# A minibinder on the helix and loop surface of a pyrophosphokinase

The target is 2-amino-4-hydroxy-6-hydroxymethyldihydropteridine pyrophosphokinase, a folate pathway enzyme, from Bacteroidales. None of these binders has been made or assayed, so all structures and outcomes are predictions.

Target sequence: MKYYLNIGTNLGDRHSNLMRAIALLSAGTGGCQVSSIVQSRAWGFDSPHDFLNVGVALTTSKTARQVLDWIHGIEAQLGSPCHRDAAGHYIDRLVDIDIVYIEQDTATHGRHSRWQQVTIDEPGLTVPHPHLMERPFFLTPLRQLRPATFES

Starting design: MSKEYKEVAKKIAKENGLEGWRNIILDLLKLNKKSFKKNIKIFAKAIRKNSEEASKTLIEALKKALKEVKDDEELREKIELAIKIMEAELKQ

The 92-residue binder lays helices 2 and 3 against a target helix spanning His15 to Ala27 and the loop beyond it. From helix 2, Trp21 touches target Ile22 and Val34, Asn23 hydrogen bonds to target Ser36, and Ile24 meets target Met19, Val34 and Ile37. From helix 3, Ile42 and Phe43 also cover target Met19. The starting design is the first lead, and each mutant is built from the current lead and compared with it.

## The His15 end of the site

The first mutant combines Gly20 to Lys and Leu28 to His in helix 2 with Lys38 to Leu in helix 3. It ranks far worse, and no reliable binding pose emerges. Gly20 lies beside target Val34 to Ser36, where lysine may not fit. Leu28 rests on target His15, and Lys38 forms a salt bridge with target Asp13 that leucine cannot make. Any of these substitutions could be responsible.

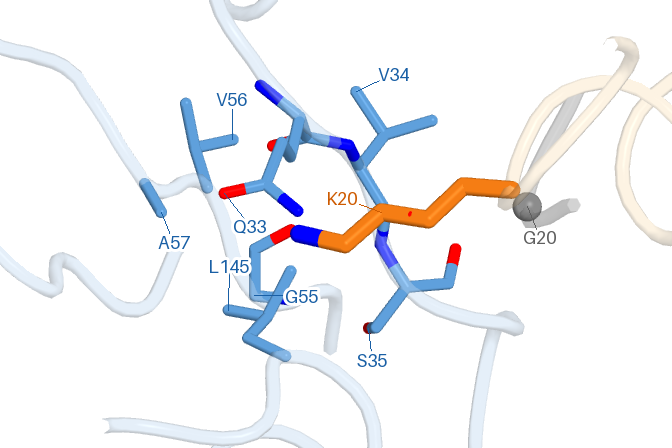
Gly20 to Lys, overlaid on the earlier pose near target Gln33, Val34 and Ser35, with the old side chain gray, the new one orange and target residues blue. These views use one predicted model apiece and draw its polar contacts as dashes; a bond that most other predictions lack is treated as absent in the text.

Changing Leu31 to His, in the loop after helix 2, gives a mutant that ranks worse. Both side chains lie against target His15, and the mutant even adds a hydrogen bond to it from binder Asp27. The contacts leave the decline unexplained.

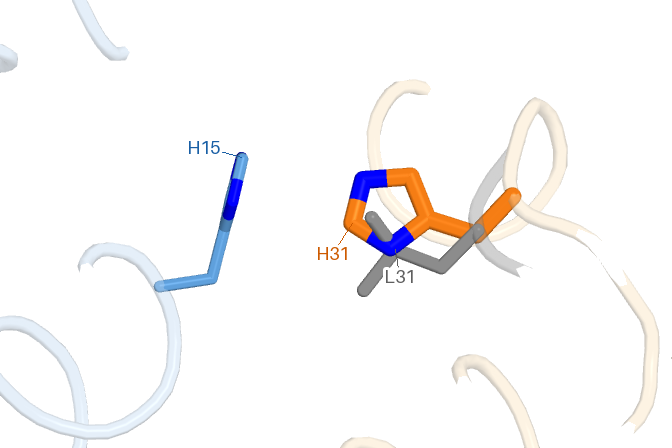
Leu31 to His beside target His15.

## The edge at Ser26 and Cys32

With Asn50 to Ser in helix 3, the design ranks better and becomes the current lead. Asparagine leans on target Cys32 and hydrogen bonds to its backbone, whereas serine bonds to target Ser26. A shorter polar side chain seems to fit this edge more comfortably.

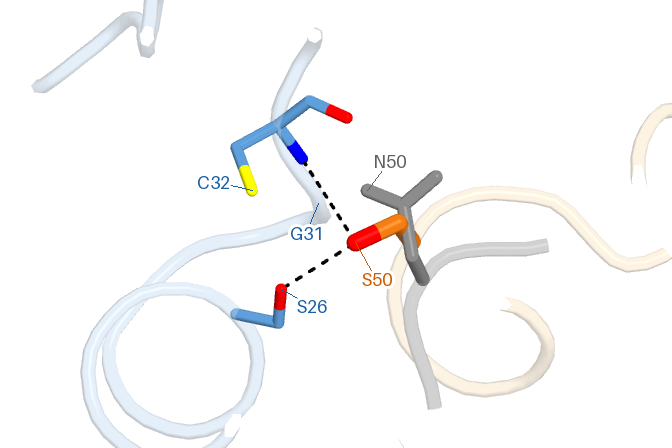
Asn50 to Ser among target Ser26, Gly31 and Cys32.

Asp27 to Glu and Leu29 to Ile in helix 2, together with Lys49 to Ser in helix 3, leave the ranking about the same. The longer glutamate settles against target Ile37, which aspartate only grazes, while position 29 has no lasting target contact. Ser49 replaces a glancing lysine contact with hydrogen bonds to target Ser26 and the Ala27 backbone. Binder Asn23 trades its bond to target Ser36 for one to the Ile37 backbone. The new bonds bring no net gain, and the lead stays.

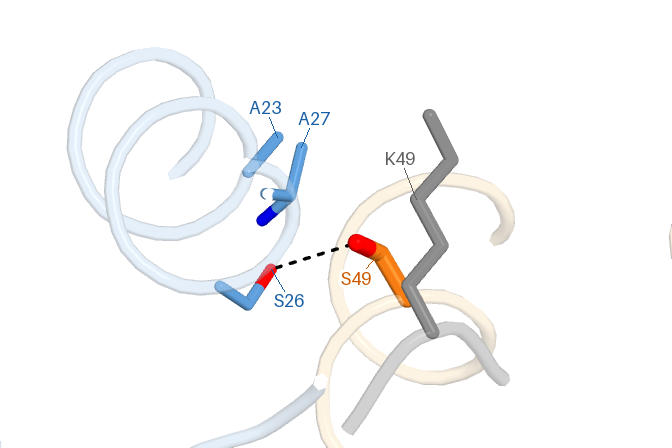
Lys49 to Ser near target Ala23, Ser26 and Ala27.

## The surface around Ala23 and Val34

A mutant carrying Asp27 to Lys, Lys38 to Glu and Ala46 to Pro ranks far worse and has no dependable pose. Asp27 only brushes the target, but the other substitutions carry clear chemical risks. Glu38 puts a negative charge where lysine pairs with target Asp13. Proline may distort helix 3 just where Ala46 sits against target Ala23. Their separate effects are unknown.

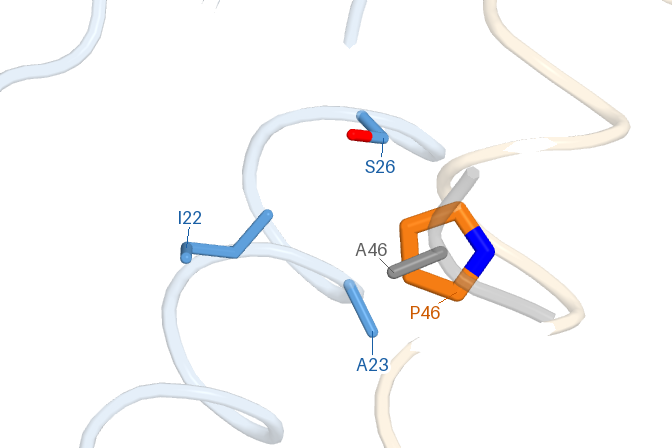
Ala46 to Pro, overlaid on the earlier pose beside target Ile22, Ala23 and Ser26.

Glu19 to Ser, Leu31 to Ile and Ala46 to Lys together also rank far worse, again without a credible pose. In the current lead, Glu19 of helix 2 just skims target Val34, and Leu31 has no persistent contact. Suspicion therefore falls on a long, charged lysine in the close fit against target Ala23, although this mutant does not isolate it.

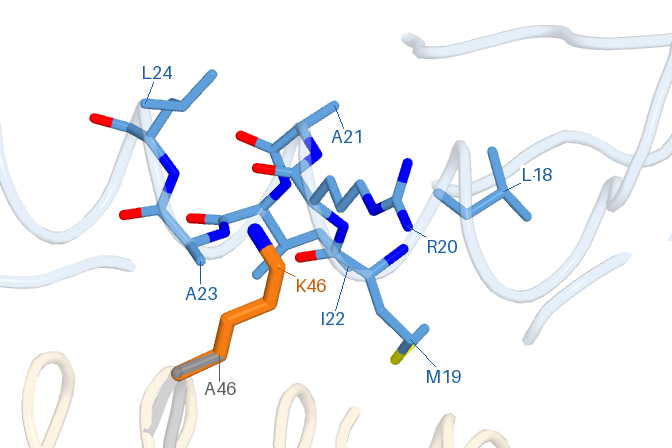
Ala46 to Lys, overlaid on the earlier pose along target Met19 to Ala23.

Helix 2 next takes Gly20 to Gln, Trp21 to Tyr and Leu28 to Ser. The result ranks far worse, with its placement on the target uncertain. In the lead, Gly20 makes a backbone hydrogen bond with target Val34, Trp21 covers target Ile22 and Val34, and Leu28 covers target His15 and Met19. Added bulk at the first position and reduced nonpolar surface at the other two could all contribute.

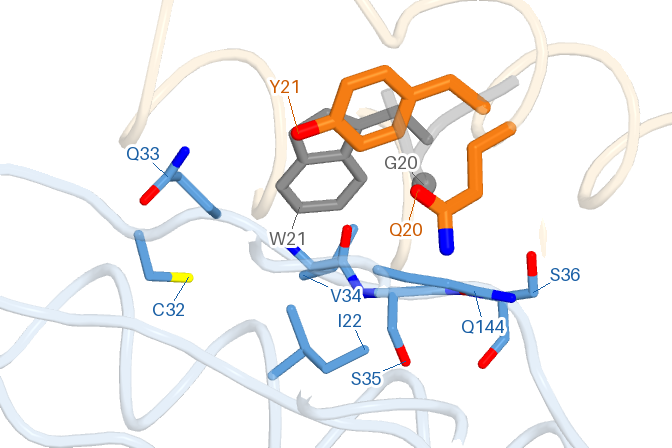
Gly20 to Gln and Trp21 to Tyr, overlaid on the earlier pose near target Ile22 and Cys32 to Ser36.

The combination of Gly20 to Met, Leu31 to Thr and Lys49 to Asp ranks worse. Methionine lies against target Val34 and Ser35 in place of glycine's backbone bond. Thr31 gains contact with target His15, and Asp49 remains peripheral. Elsewhere, binder Trp21 leaves target Ile22, and binder Asn39 loses its bond to the target Ser16 backbone. A flexible side chain can apparently be accommodated at position 20, perhaps by displacing other contacts.

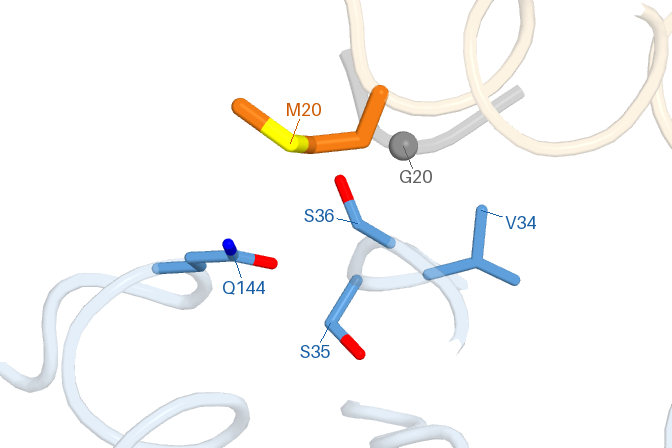
Gly20 to Met near target Val34, Ser35 and Ser36.

Lys49 to Ala alone ranks level with the current lead and is not carried forward. Both residues only graze the target around Ser26, Gly30 and Gly31, suggesting that neither length nor charge matters much here.

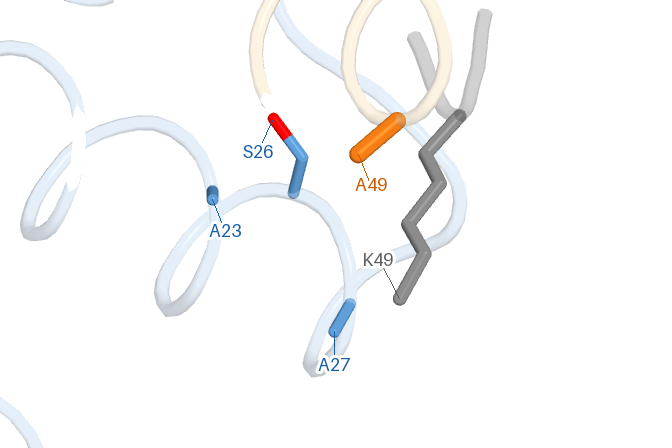
Lys49 to Ala near target Ala23, Ser26 and Ala27.

## The nonpolar surface around Ile22 and Met19

When Trp21 to Leu is the only substitution, the mutant ranks far worse. Leucine still touches target Val34 but no longer reaches target Ile22, and the backbone bond from binder Gly20 disappears. New contacts from binder Ala46 and Ser50 do not compensate. The broad indole ring probably bridges a patch that leucine is too small to span.

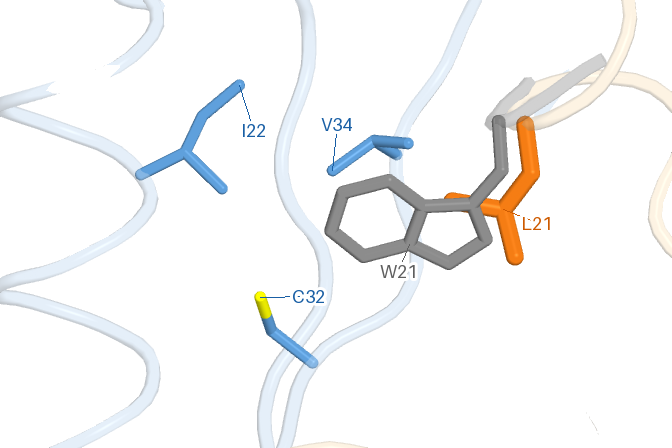
Trp21 to Leu beside target Ile22, Cys32 and Val34.

Glu19 to Tyr, Leu28 to Ala and Ile42 to Val produce another mutant that ranks far worse. Position 19 stays marginal, now brushing target Gln33. Val42 keeps isoleucine's contacts with target Met19 and Arg20, though with one carbon fewer. Ala28 loses touch with both target His15 and Met19, which is the most visible loss but not a proven cause.

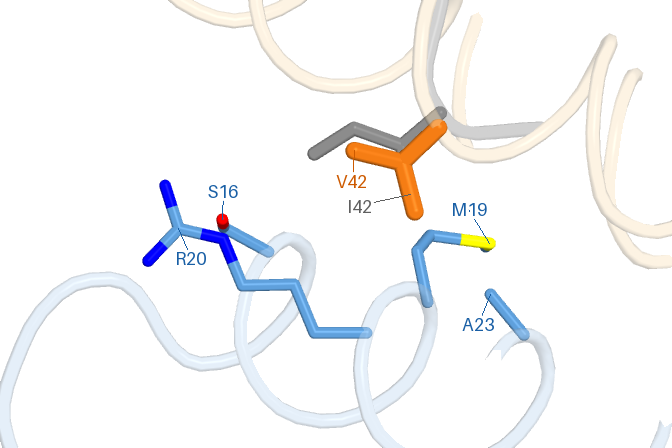
Ile42 to Val among target Ser16, Met19, Arg20 and Ala23.

With Leu28 to Lys, Asn39 to Leu and Lys49 to Gln, the design ranks far worse and yields no trustworthy pose. Lys28 brings charge to leucine's contact with target His15 and Met19. In helix 3, Leu39 lacks the amide that bonds to the target Ser16 backbone. These are likelier causes than position 49, which tolerates alanine.

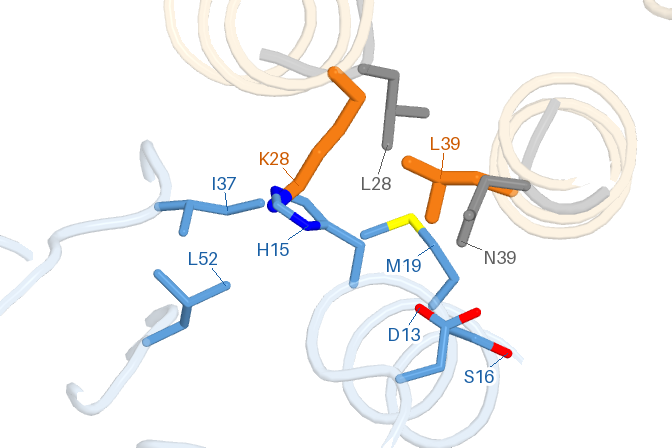
Asn39 to Leu and Leu28 to Lys, overlaid on the earlier pose near target Asp13, His15, Ser16 and Met19.

## The flanks of the interface

Ser50 to Gly ranks far worse. The hydrogen bond to target Ser26 vanishes and glycine makes no stable contact in its place, although binder Asn39 gains a bond to target Ser16. Glycine may also loosen helix 3. Taken with the asparagine comparison, this suggests a preference for a side chain that is small but still polar.

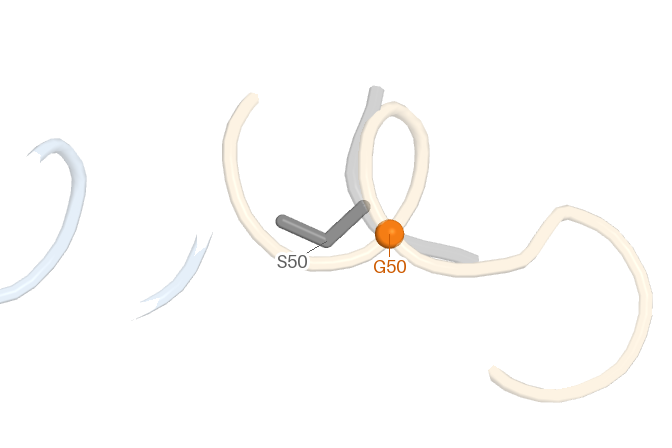
Ser50 to Gly, with the earlier binder overlaid on the new pose and no target residue near enough to draw.

Arg22 to Met and Asp27 to Glu in helix 2, with Lys33 to Leu in helix 3, rank better, and this mutant becomes the current lead. Glu27 again rests on target Ile37, while positions 22 and 33 have no sustained target contact before or after. Binder Trp21 now touches target Cys32 and bonds to its backbone, and binder Lys49 settles on target Ser26. The bonds from binder Gly20 to target Val34 and from binder Ser50 to target Ser26 are lost. Glu27 also appeared in a neutral mutant, and no single substitution can be credited. The gain may come from a small shift in how the binder sits.

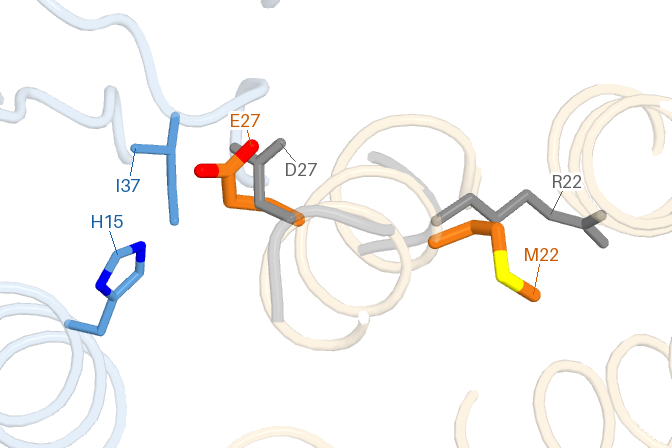
Asp27 to Glu and Arg22 to Met, shown with target His15 and Ile37.

On this lead, Gly20 to Val ranks far worse, and no convincing pose remains. Glycine lies next to target Val34 and Ser35, where a rigid, branched side chain probably cannot bend aside as methionine can.

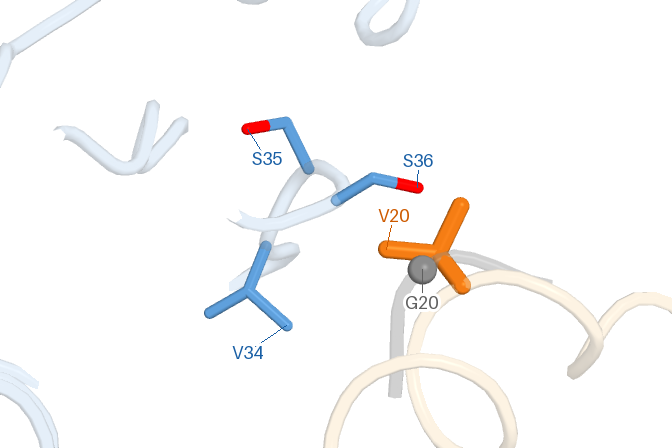
Gly20 to Val near target Val34, Ser35 and Ser36.

## The assembled interface

The best design carries Arg22 to Met, Asp27 to Glu, Lys33 to Leu and Asn50 to Ser. It ranks far better than the starting design, and its interface is predicted with confidence.

Final design: MSKEYKEVAKKIAKENGLEGWMNIILELLKLNLKSFKKNIKIFAKAIRKSSEEASKTLIEALKKALKEVKDDEELREKIELAIKIMEAELKQ

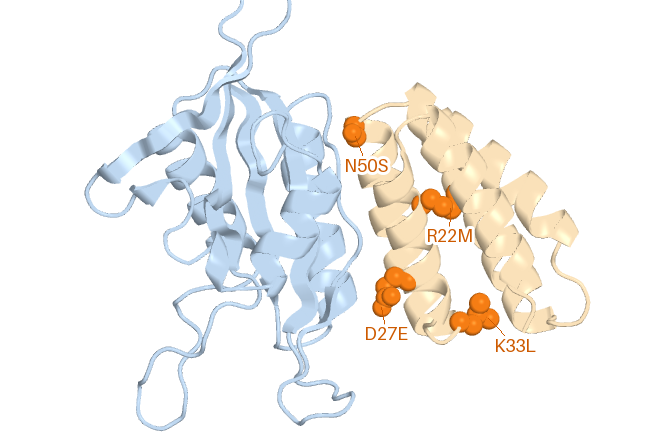
The final complex, with the target pale blue, the binder pale orange and side chains that differ from the start as orange spheres.

The predictions favor a large aromatic residue at binder position 21, with tryptophan spanning target Ile22, Cys32 and Val34, and glycine beside it at position 20. They also favor serine at position 50, which in the final model bonds to the target Cys32 backbone. Single substitutions support these choices, as well as leucine over histidine at position 31.

The remaining preferences rest on modelled contacts and combined substitutions. Binder Ile24, Leu28, Ile42 and Phe43 provide nonpolar cover around target His15 and Met19, and a small Ala46 fits against target Ala23. Binder Asn23, Lys38 and Asn39 supply polar partners for target Ser36, Asp13 and the Ser16 backbone, respectively, while position 49 is comparatively free. The predictions argue against bulk at position 20 and against shrinking Trp21 or Ser50. Less directly, they warn against small or charged residues at 28, proline or lysine at 46, and removing the positive charge at 38.